# A minibinder against a PUA domain-containing protein

A tyrosine sits midway along a β-strand of the target, a PUA domain-containing protein from Nitrososphaerota, with hydrophobic and charged neighbors on either side. The starting binder, a 69-residue miniprotein, lies across it.

Target sequence: MNYLYGEDIDKLFDKREIRYELSNNTNRLRFIYVDDKLFATIRANGTYALTIHGANILIDYPDYMRNCVMIKNDIEQFIRVGGSVFNKHIIDAGKNVLPDSEAIIVNENKKVIGVGKALTSNDIMKKSNKGAAIKVRHI

Starting binder: QQRRRNAPDRLVIRVRIEDGRVTVLSVEVRGPPSDAYAELAERPDFASFAEFERALDEFQRELERRRRQ

Structure prediction before any mutation:
């Protein structure tokens, strides 16, 4: 199952080369590379994990802000070296940010600083001052 | 266990997207060549990414059919 965002996929990858690698035994999609850099991996359950490279491509299209979490600039460097994002750090969260979803973490200038798994909903992220919000992954 | 070395990906498809059109650059198979791959490789252009995705899905289904025969 291929999960790529929206009907803007051809614009997203315009003027780029894509390499699809499929599993040896199941013919299921496992890896997507864009311009010879890993864009995403596809887990056995059909979910995907973005790389920083992949997130940087996706945020060029405004619809992907629905999958983004914006954090305060003053904690940016903490996150870049592997820190977790807590609810209190979050300025805004897109409507597609839900528990277990893949979230793109941006600073106040909408620059990607990380990717990871959302631990709670966008509503809680915007309303709560307590608790962890995203388990950050850097690829 | 070595995930990639013990069960390498069988099919590698490279494409280029330009002005909404998809050009298939190569189709590489680990193992004997198969006529099933020839159709994808011989259709070098698709008018849209959606058209390419449908062709890829159809191709994957055909591979599955041939394994069951």
């Amino acid at each position: 199952m291929n999960y790529l965002y929206g009907e803007d996929i051809d614009k997203l990858f315009d003027k780029r080369e894509i390499r699809y690698e499929l599993s040896n035994n199941t013919n299921r999609l496992r890896f997507i590379y864009v311009d010879d850099k890993l864009f995403a991996t596809i887990r056995a359950n059909g979910t995907y994990a973005l790389t920083i490279h992949g997130a940087n491509i996706l945020i060029d299209y405004p619809d992907y802000m629905r999958n983004c979490v914006m954090i305060k600039n003053d904690i940016e460097q903490f996150i870049r070296v592997g820190g977790s994002v807590f609810n209190k750090h979050i300025i805004d969260a897109g409507k597609n940010v839900l528990p277990d979803s893949e979230a793109i973490i941006v600073n106040e200038n909408k620059k990607v600083i990380g990717v990871g798994k959302a631990l709670t909903s966008n509503d809680i992220m915007k309303k709560s001052n307590k608790g962890a919000a995203i388990k950050v992954r850097h690829i | 266990q070595q995930r990639r070395r013990n069960a390498p990906d069988r099919l590698v498809i490279r494409v280029r997207i330009e002005d909404g059109r998809v050009t298939v650059l190569s189709v590489e198979v680990r193992g004997p060549p198969s006529d099933a791959y020839a159709e994808l490789a011989e259709r070098p252009d698709f008018a849209s990414f959606a058209e390419f995705e449908r062709a890829l899905d159809e191709f994957q289904r055909e591979l599955e059919r041939r394994r069951r025969q």

All structures and binding outcomes here are computed, and none has been measured.

The tyrosine is target Tyr20. Binder strand 1 pairs with the target backbone from Lys15 to Leu22, while binder helix 2 runs alongside, covering Tyr20 and reaching the target's Asn24–Asn27 loop. Mutations always refer to the binder. Each design is built on and compared with the working design, the best so far.

## The N-terminal loop, strand 1 and helix 2

A7G removes the methyl group of binder Ala7, a loop residue that only grazes target Asn24. With this mutation, the target is predicted to find the binder an essentially unchanged partner. Gly7 makes no lasting contact, and there was probably little to lose. Ala7 stays.

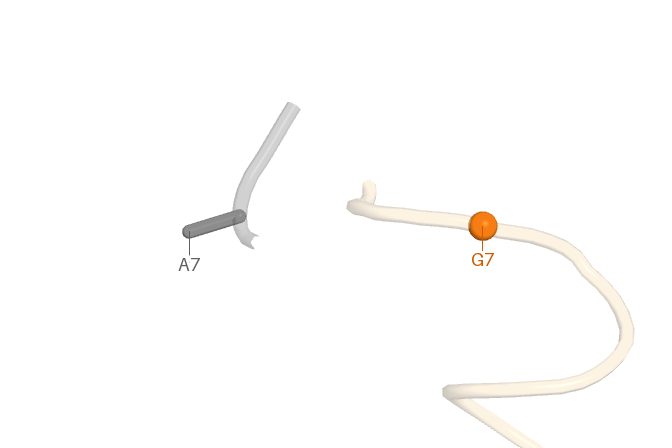
A7G, with the old binder overlaid on the new pose and no target residue near enough to draw; close-ups show old side chains in gray, new ones in orange and target residues in blue. Each close-up shows one of several predicted models, with close polar atoms joined by dashes; the text counts only contacts that most of the models share.

L56K puts a charge on helix 2, where binder Leu56 has no steady contact with the target. Predicted affinity is neither gained nor lost. Lys56 finds no partner either, which likely explains the indifference, and the mutation is not kept.

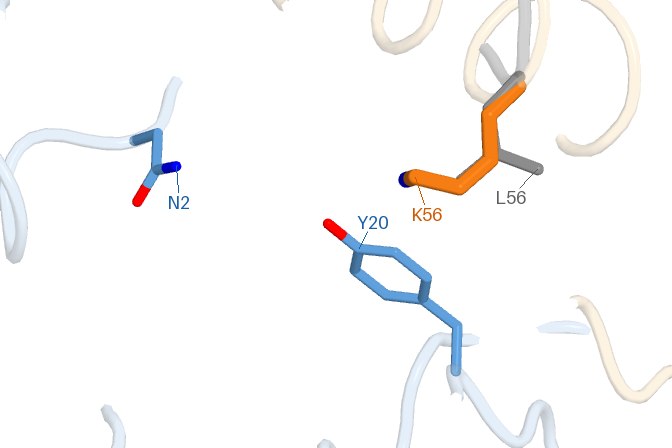
L56K, with target Asn2 and Tyr20.

E53N+L56H+R67H changes three positions on helix 2. Binder Glu53 brushes target Asn2, Leu56 has no steady contact, and Arg67 hydrogen-bonds to the backbone of target Asn25. The computed result points to a loss in affinity. Asn53 and His67 are out of contact, and His56 just reaches target Leu22. Histidine may be too short to replace arginine's hydrogen bond, though the three effects cannot be separated. The set is dropped.

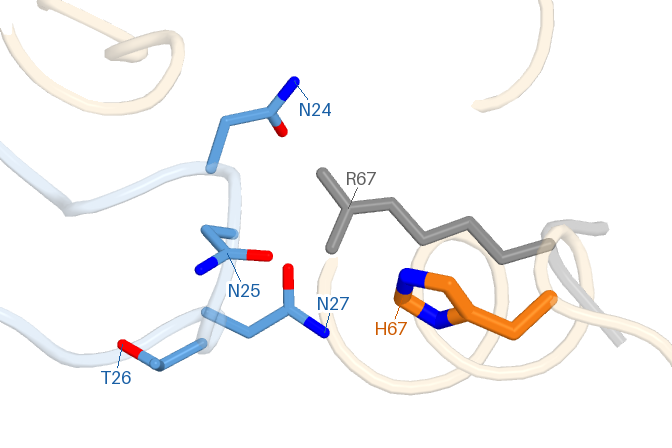
R67H, with the target loop from Asn24 to Asn27.

L11W+R14E+F49T involves both strand 1 and helix 2. Binder Leu11 pairs with and rests against target Leu22, Arg14 lies against the like-charged target Arg19, and Phe49 contacts target Ile9 and Tyr20. The variant is predicted to lose affinity. It has no reliable pose, so its contacts cannot be read. Tryptophan's bulk or threonine's smaller nonpolar surface could outweigh any benefit of the charge reversal. None is kept.

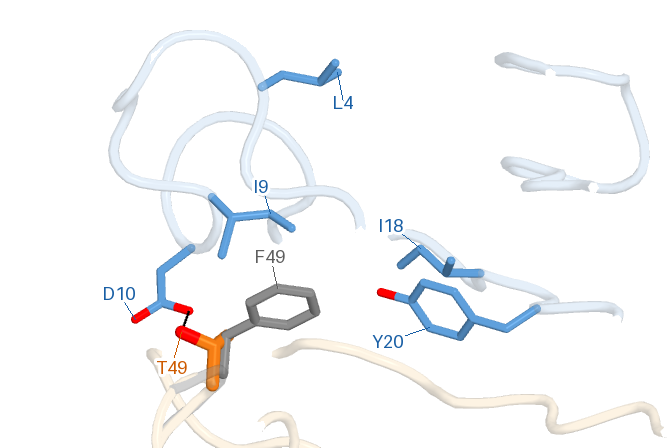
F49T, with target Leu4, Ile9, Asp10, Ile18 and Tyr20.

R3Y replaces binder Arg3, which sits in the N-terminal loop without a stable target contact. Checked computationally, it looks like a wash. Tyr3 is equally unengaged, suggesting that this position lies outside the interface. The starting binder remains the working design.

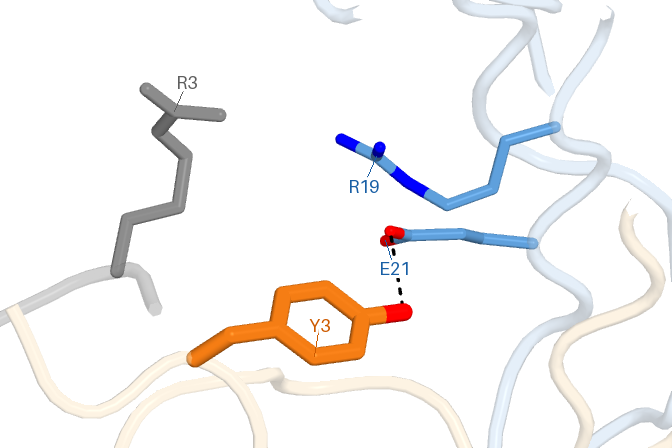
R3Y, with the old binder overlaid on the new pose and target Arg19 and Glu21 drawn.

## Around the ends of the strand pairing

I17V trims a carbon from binder Ile17, near the end of strand 1. Isoleucine nestles among target Asp10, Phe13, Asp14 and Ile18, and its backbone pairs with target Lys15 and Arg16. The target is predicted to find this binder a tighter partner. Val17 keeps the backbone bonds and the contacts with Asp10 and Phe13, and binder Arg16 gains a salt bridge to target Glu17. Valine suits a β-strand just as isoleucine does, and its smaller size may let the strand settle more comfortably. I17V enters the working design.

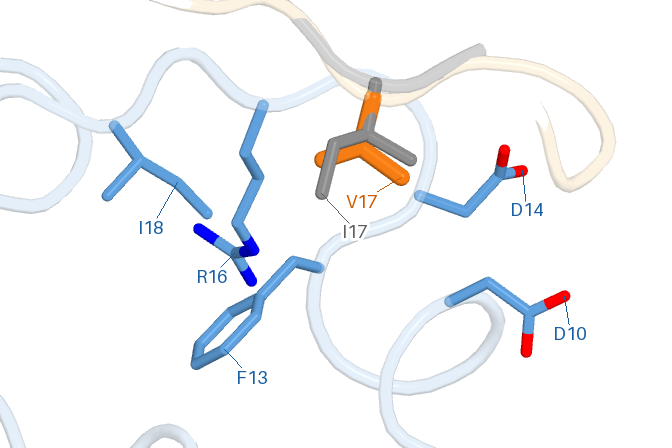
I17V, with target Asp10, Phe13, Asp14, Arg16 and Ile18.

L56I swaps in an isomer at binder Leu56, which in the current pose leans on target Tyr20. As a result, modelled affinity is lost. Ile56 does not hold that contact, although binder Glu53 gains a hydrogen bond to target Asn2. Branching close to the backbone may shorten its reach and suit the helix less well. Lysine was tolerated earlier, but at that stage there was no Tyr20 contact to give up. Leu56 stays.

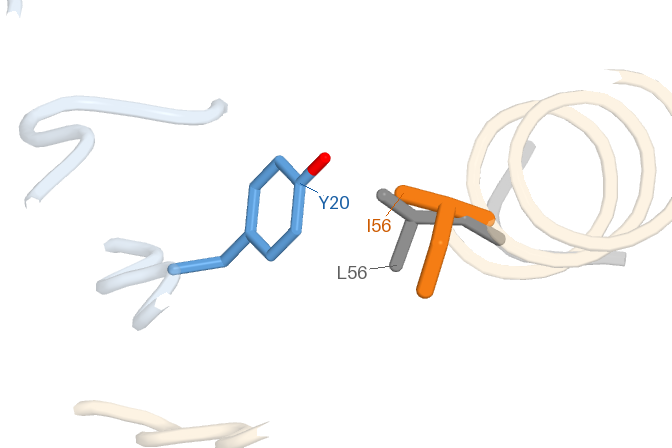
L56I, with target Tyr20.

N6K adds a positive charge at binder Asn6, a loop residue with no regular target partner. The prediction is probably no real difference. Lys6 also stays unengaged. The salt bridge from binder Arg16 to target Glu17 disappears without evident cost, so it may contribute little. The mutation is set aside.

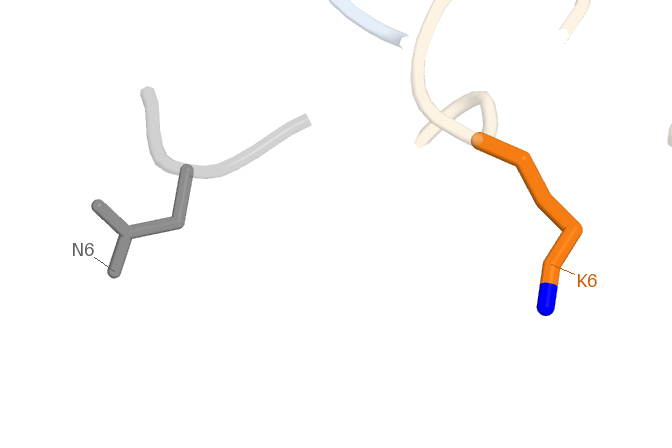
N6K, with the old binder overlaid on the new pose and no target residue within drawing range.

E18P+E64D+R67T alters both ends of the interface. Binder Glu18 lightly touches target Asp14 and Lys15, Glu64 has no steady contact, and Arg67 bonds to the backbone of target Asn25. The variant loses a great deal of predicted affinity, and no trustworthy pose emerges. Proline lacks a backbone NH and could distort the end of strand 1, while threonine lacks arginine's reach. Either could contribute, and all three mutations are discarded.

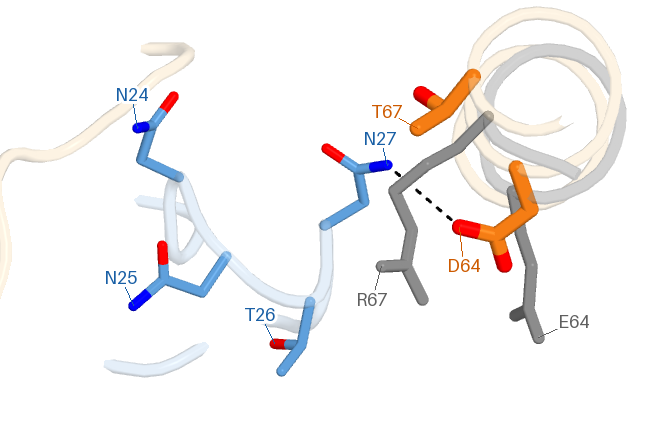
R67T and E64D, with target Asn24, Asn25, Thr26 and Asn27.

## Helix 2 and the neighboring positions

F49L exchanges an aromatic ring for an aliphatic side chain at binder Phe49, which now sits against target Ile9 and Ile18. In the computed comparison, it looks like an upgrade. Leu49 contacts target Asp10, Phe13 and Ile18, and its backbone hydrogen-bonds to Asp10. Binder Glu53 also comes to rest on target Met1, bonding to its backbone and to Tyr20. A smaller side chain that is still hydrophobic seems to let helix 2 seat more closely. F49L joins I17V in the working design.

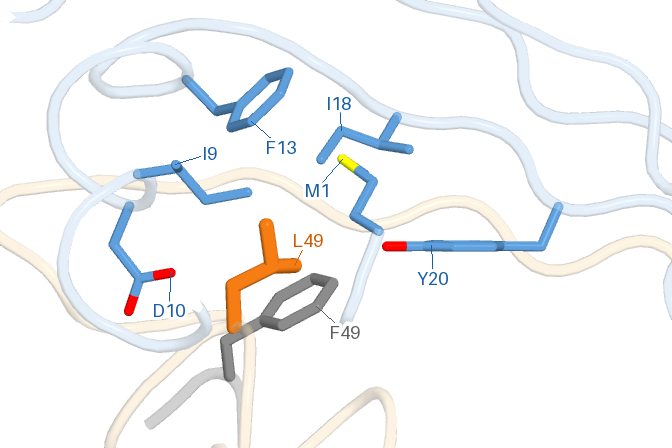
F49L, with target Met1, Ile9, Asp10, Phe13, Ile18 and Tyr20.

R3A+G31N+Y37F changes binder loop residues Arg3 and Gly31, along with Tyr37 on helix 1. None has a steady target contact. The target is expected to find this variant a looser partner. The replacements make no steady contacts either, so the contacts do not explain the result. An effect on the binder's own shape is possible, and the set is left out.

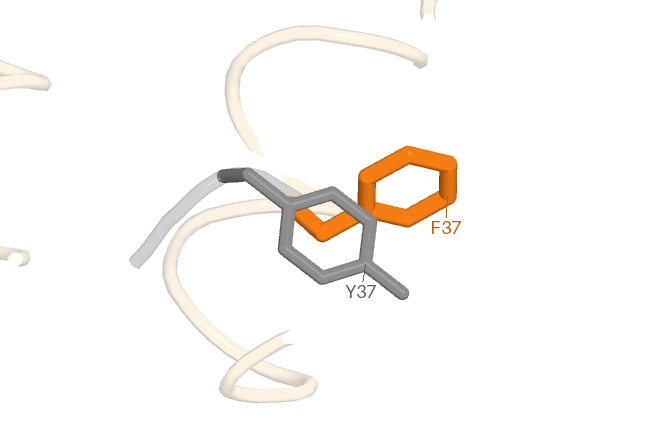
Y37F, with no target residue close enough to be shown.

R5L+L11V+L63A combines a loop mutation with two smaller side chains at the interface. Binder Arg5 is unengaged, Leu11 pairs with and lies against target Leu22, and Leu63 rests on target Asn27. As a result of these mutations, predicted affinity is gained. Leu5 remains out of contact, Val11 keeps the backbone pairing but shifts its side chain to target Asn24, and Ala63 only skims Asn27. New hydrogen bonds link the backbone of binder Pro32 to target Asn24, the backbone of binder Ala50 to target Asp10, and binder Glu64 to Asn27. Less bulk may allow a closer approach to the target loop, but no single mutation can be credited. All three enter the working design.

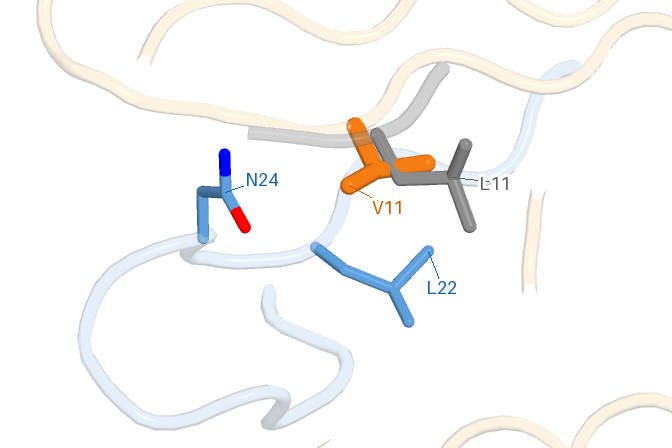
L11V, with target Leu22 and Asn24.

Q60E turns an amide into an acid on helix 2. Binder Gln60 lies against target Leu22 and hydrogen-bonds to the backbone of target Asn27. The computed reading is a probable loss in affinity. Glu60 moves to target Asn27 and Arg28 and bonds to the backbone of Leu29, leaving Leu22. Binder Pro32 loses its bond to target Asn24, and binder Ala50 loses its hold on target Glu7 and Asp10. The carboxylate's preference for different partners may pull the helix out of position. Gln60 stays.

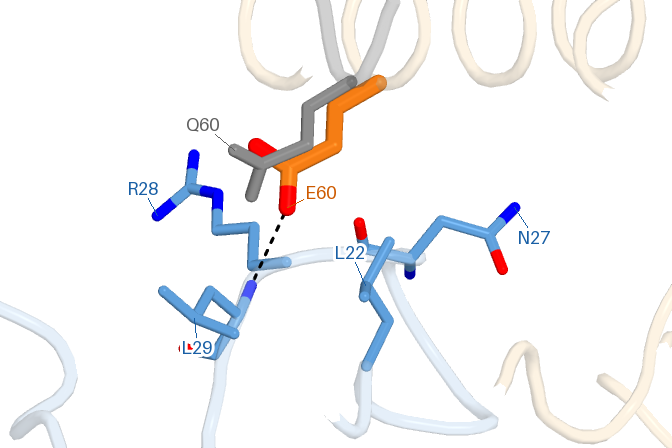
Q60E, with target Leu22, Asn27, Arg28 and Leu29.

## Along the paired strand and beside Leu22

V11N+V17Y+D19N changes both ends of strand 1 and the loop after it. Binder Val11 pairs with target Leu22 and touches Asn24. Binder Val17 contacts target Phe13 and Asp14 while pairing with Lys15 and Arg16, and binder Asp19 makes a backbone hydrogen bond to the like-charged Asp14. The variant is predicted to lose affinity. The pairing survives, Asn11 bonds to target Asn24 and Asn27, Tyr17 adds target Asp10, and Asn19 keeps its bond without the repulsion. However, binder Arg30 and Pro32 lose their bonds to Asn24, and binder Asp9 loses its backbone pairing there, though it still bonds to that residue. This rearrangement, or crowding by tyrosine, may offset the gains. None is kept.

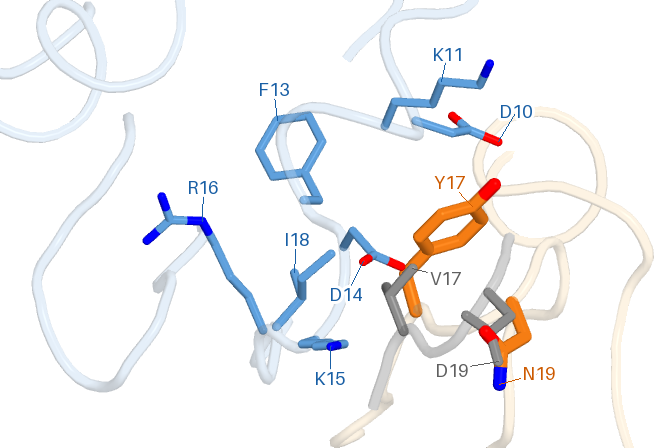
V17Y and D19N, with target Asp10, Phe13, Asp14, Lys15, Arg16 and Ile18.

Q60R places a positive charge at binder Gln60, the residue that touches target Leu22 and bonds to the Asn27 backbone. By calculation, it looks about even. Arg60 lies against both residues without the hydrogen bond, and salt bridges from binder Arg10 to target Glu21 and from binder Arg54 to target Glu7 are lost. Glutamine and arginine both cover Leu22 and glutamate does not, so that packing may matter more than the bond. The working design is unchanged.

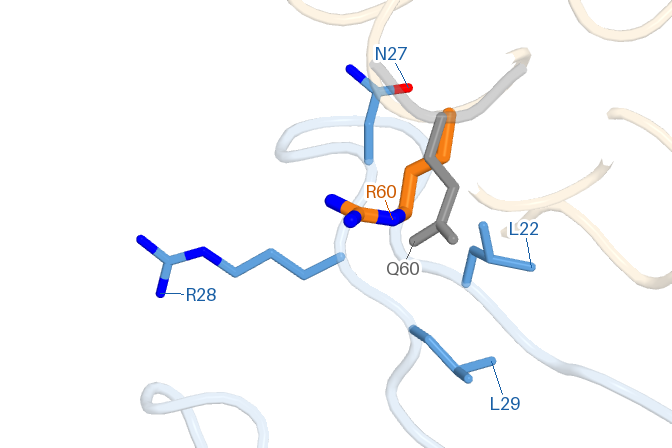
Q60R, with target Leu22, Asn27, Arg28 and Leu29.

R10A+R14V+V15K rewrites much of strand 1. Binder Arg10 forms a salt bridge with target Glu21, Arg14 lies against target Arg19, and Val15 pairs with and packs against target Ile18. The target is predicted to find this a far looser partner. Ala10 cannot form the bridge, while Val14 still touches Arg19. Lys15 keeps its Ile18 contacts and bonds to target Tyr20, but binder Leu49 leaves Ile18 and Ala50 leaves target Glu7 and Asp10. A long, charged residue in this hydrophobic patch may push helix 2 away, although its effect is not isolated. The set is dropped.

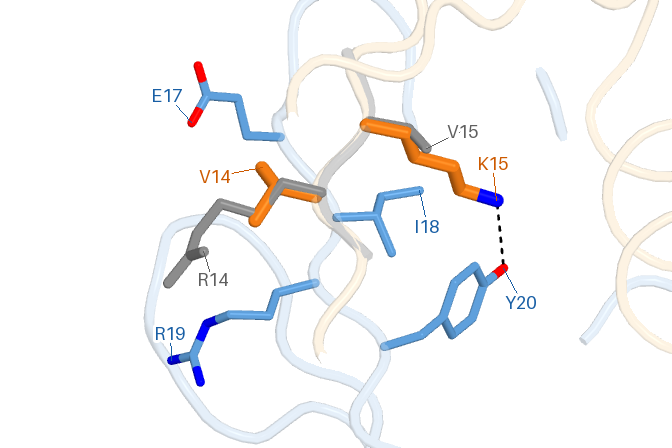
V15K and R14V, with target Glu17, Ile18, Arg19 and Tyr20.

R14F+V15A+R16Q changes the middle of the strand, where binder Arg14, Val15 and Arg16 rest on target Arg19, Ile18 and Lys15, respectively. A large amount of modelled affinity is lost. Phe14 still lies on Arg19, Ala15 keeps only its backbone pairing, and Gln16 makes glancing contact with target Arg16 and Glu17. Binder Ala50 again separates from target Glu7 and Asp10. Alanine may leave a gap over Ile18, but both designs that replace Val15 also replace Arg14, so the cause remains uncertain. These mutations are not kept.

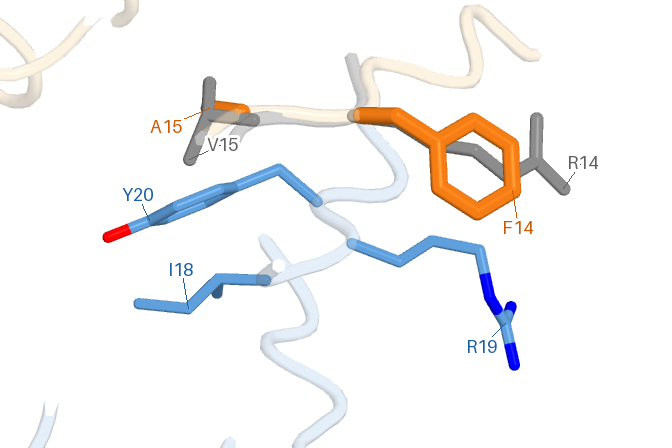
V15A and R14F, with target Ile18, Arg19 and Tyr20.

E18D shortens binder Glu18, which only brushes target Asp14 and Lys15. The variant is predicted to keep its affinity. Asp18 sits near the like-charged Asp14, and binder Arg54 loses its salt bridge to target Glu7. Both are probably peripheral enough to matter little. Glu18 stays.

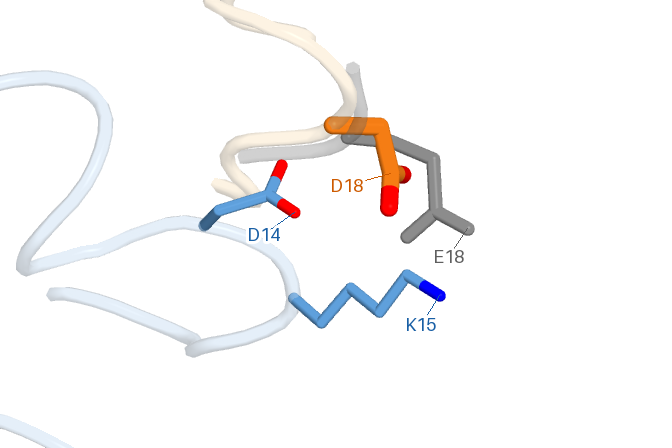
E18D, with target Asp14 and Lys15.

## What the target wants from a binder

The best design overall carries R5L+L11V+I17V+F49L+L63A. It is predicted to bind far better than the starting binder, with a confidently modelled interface.

Final binder: QQRRLNAPDRVVIRVRVEDGRVTVLSVEVRGPPSDAYAELAERPDFASLAEFERALDEFQREAERRRRQ

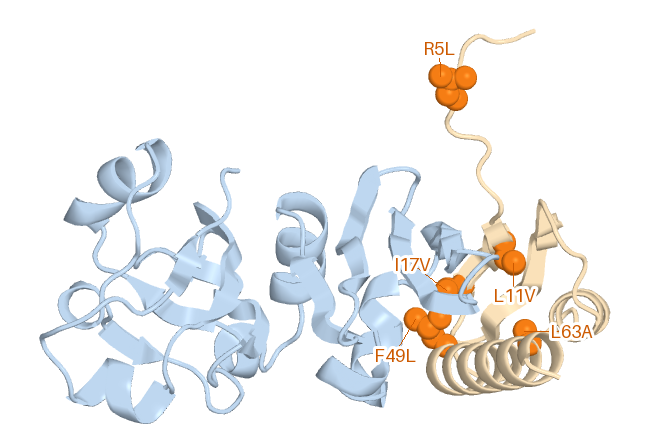
The final complex, with the target in pale blue, the binder in pale orange and side chains that differ from the start as orange spheres.

The predictions favor a regular β-strand that pairs with the target backbone through binder positions 11, 13, 15 and 17. Compact, strand-forming side chains suit it: Val15 over target Ile18, Val17 beside target Phe13, and Val11 near target Asn24. The support is most direct for Val17, since the other two are changed only in combinations.

On helix 2, the predictions favor leucine at position 49 against target Phe13 and Ile18, leucine at 56 against Tyr20, and glutamine or arginine at 60 over Leu22. Polar residues line the edges in the final model. Binder Glu53 bonds to the target's N-terminus and Tyr20, while binder Tyr37, Glu64 and Arg67 bond to the target's Asn24–Asn27 loop beside a small Ala63.

The clearest things to avoid are isoleucine at binder position 56 and glutamate at 60. Combined mutations also argue against lysine or alanine at 15, proline at 18 and shortening Arg67. Every design that removes the like-charge pairing of binder Arg14 with target Arg19 fares worse, although always with other mutations present. Single mutations in the binder's N-terminal loop leave predicted binding about where it was.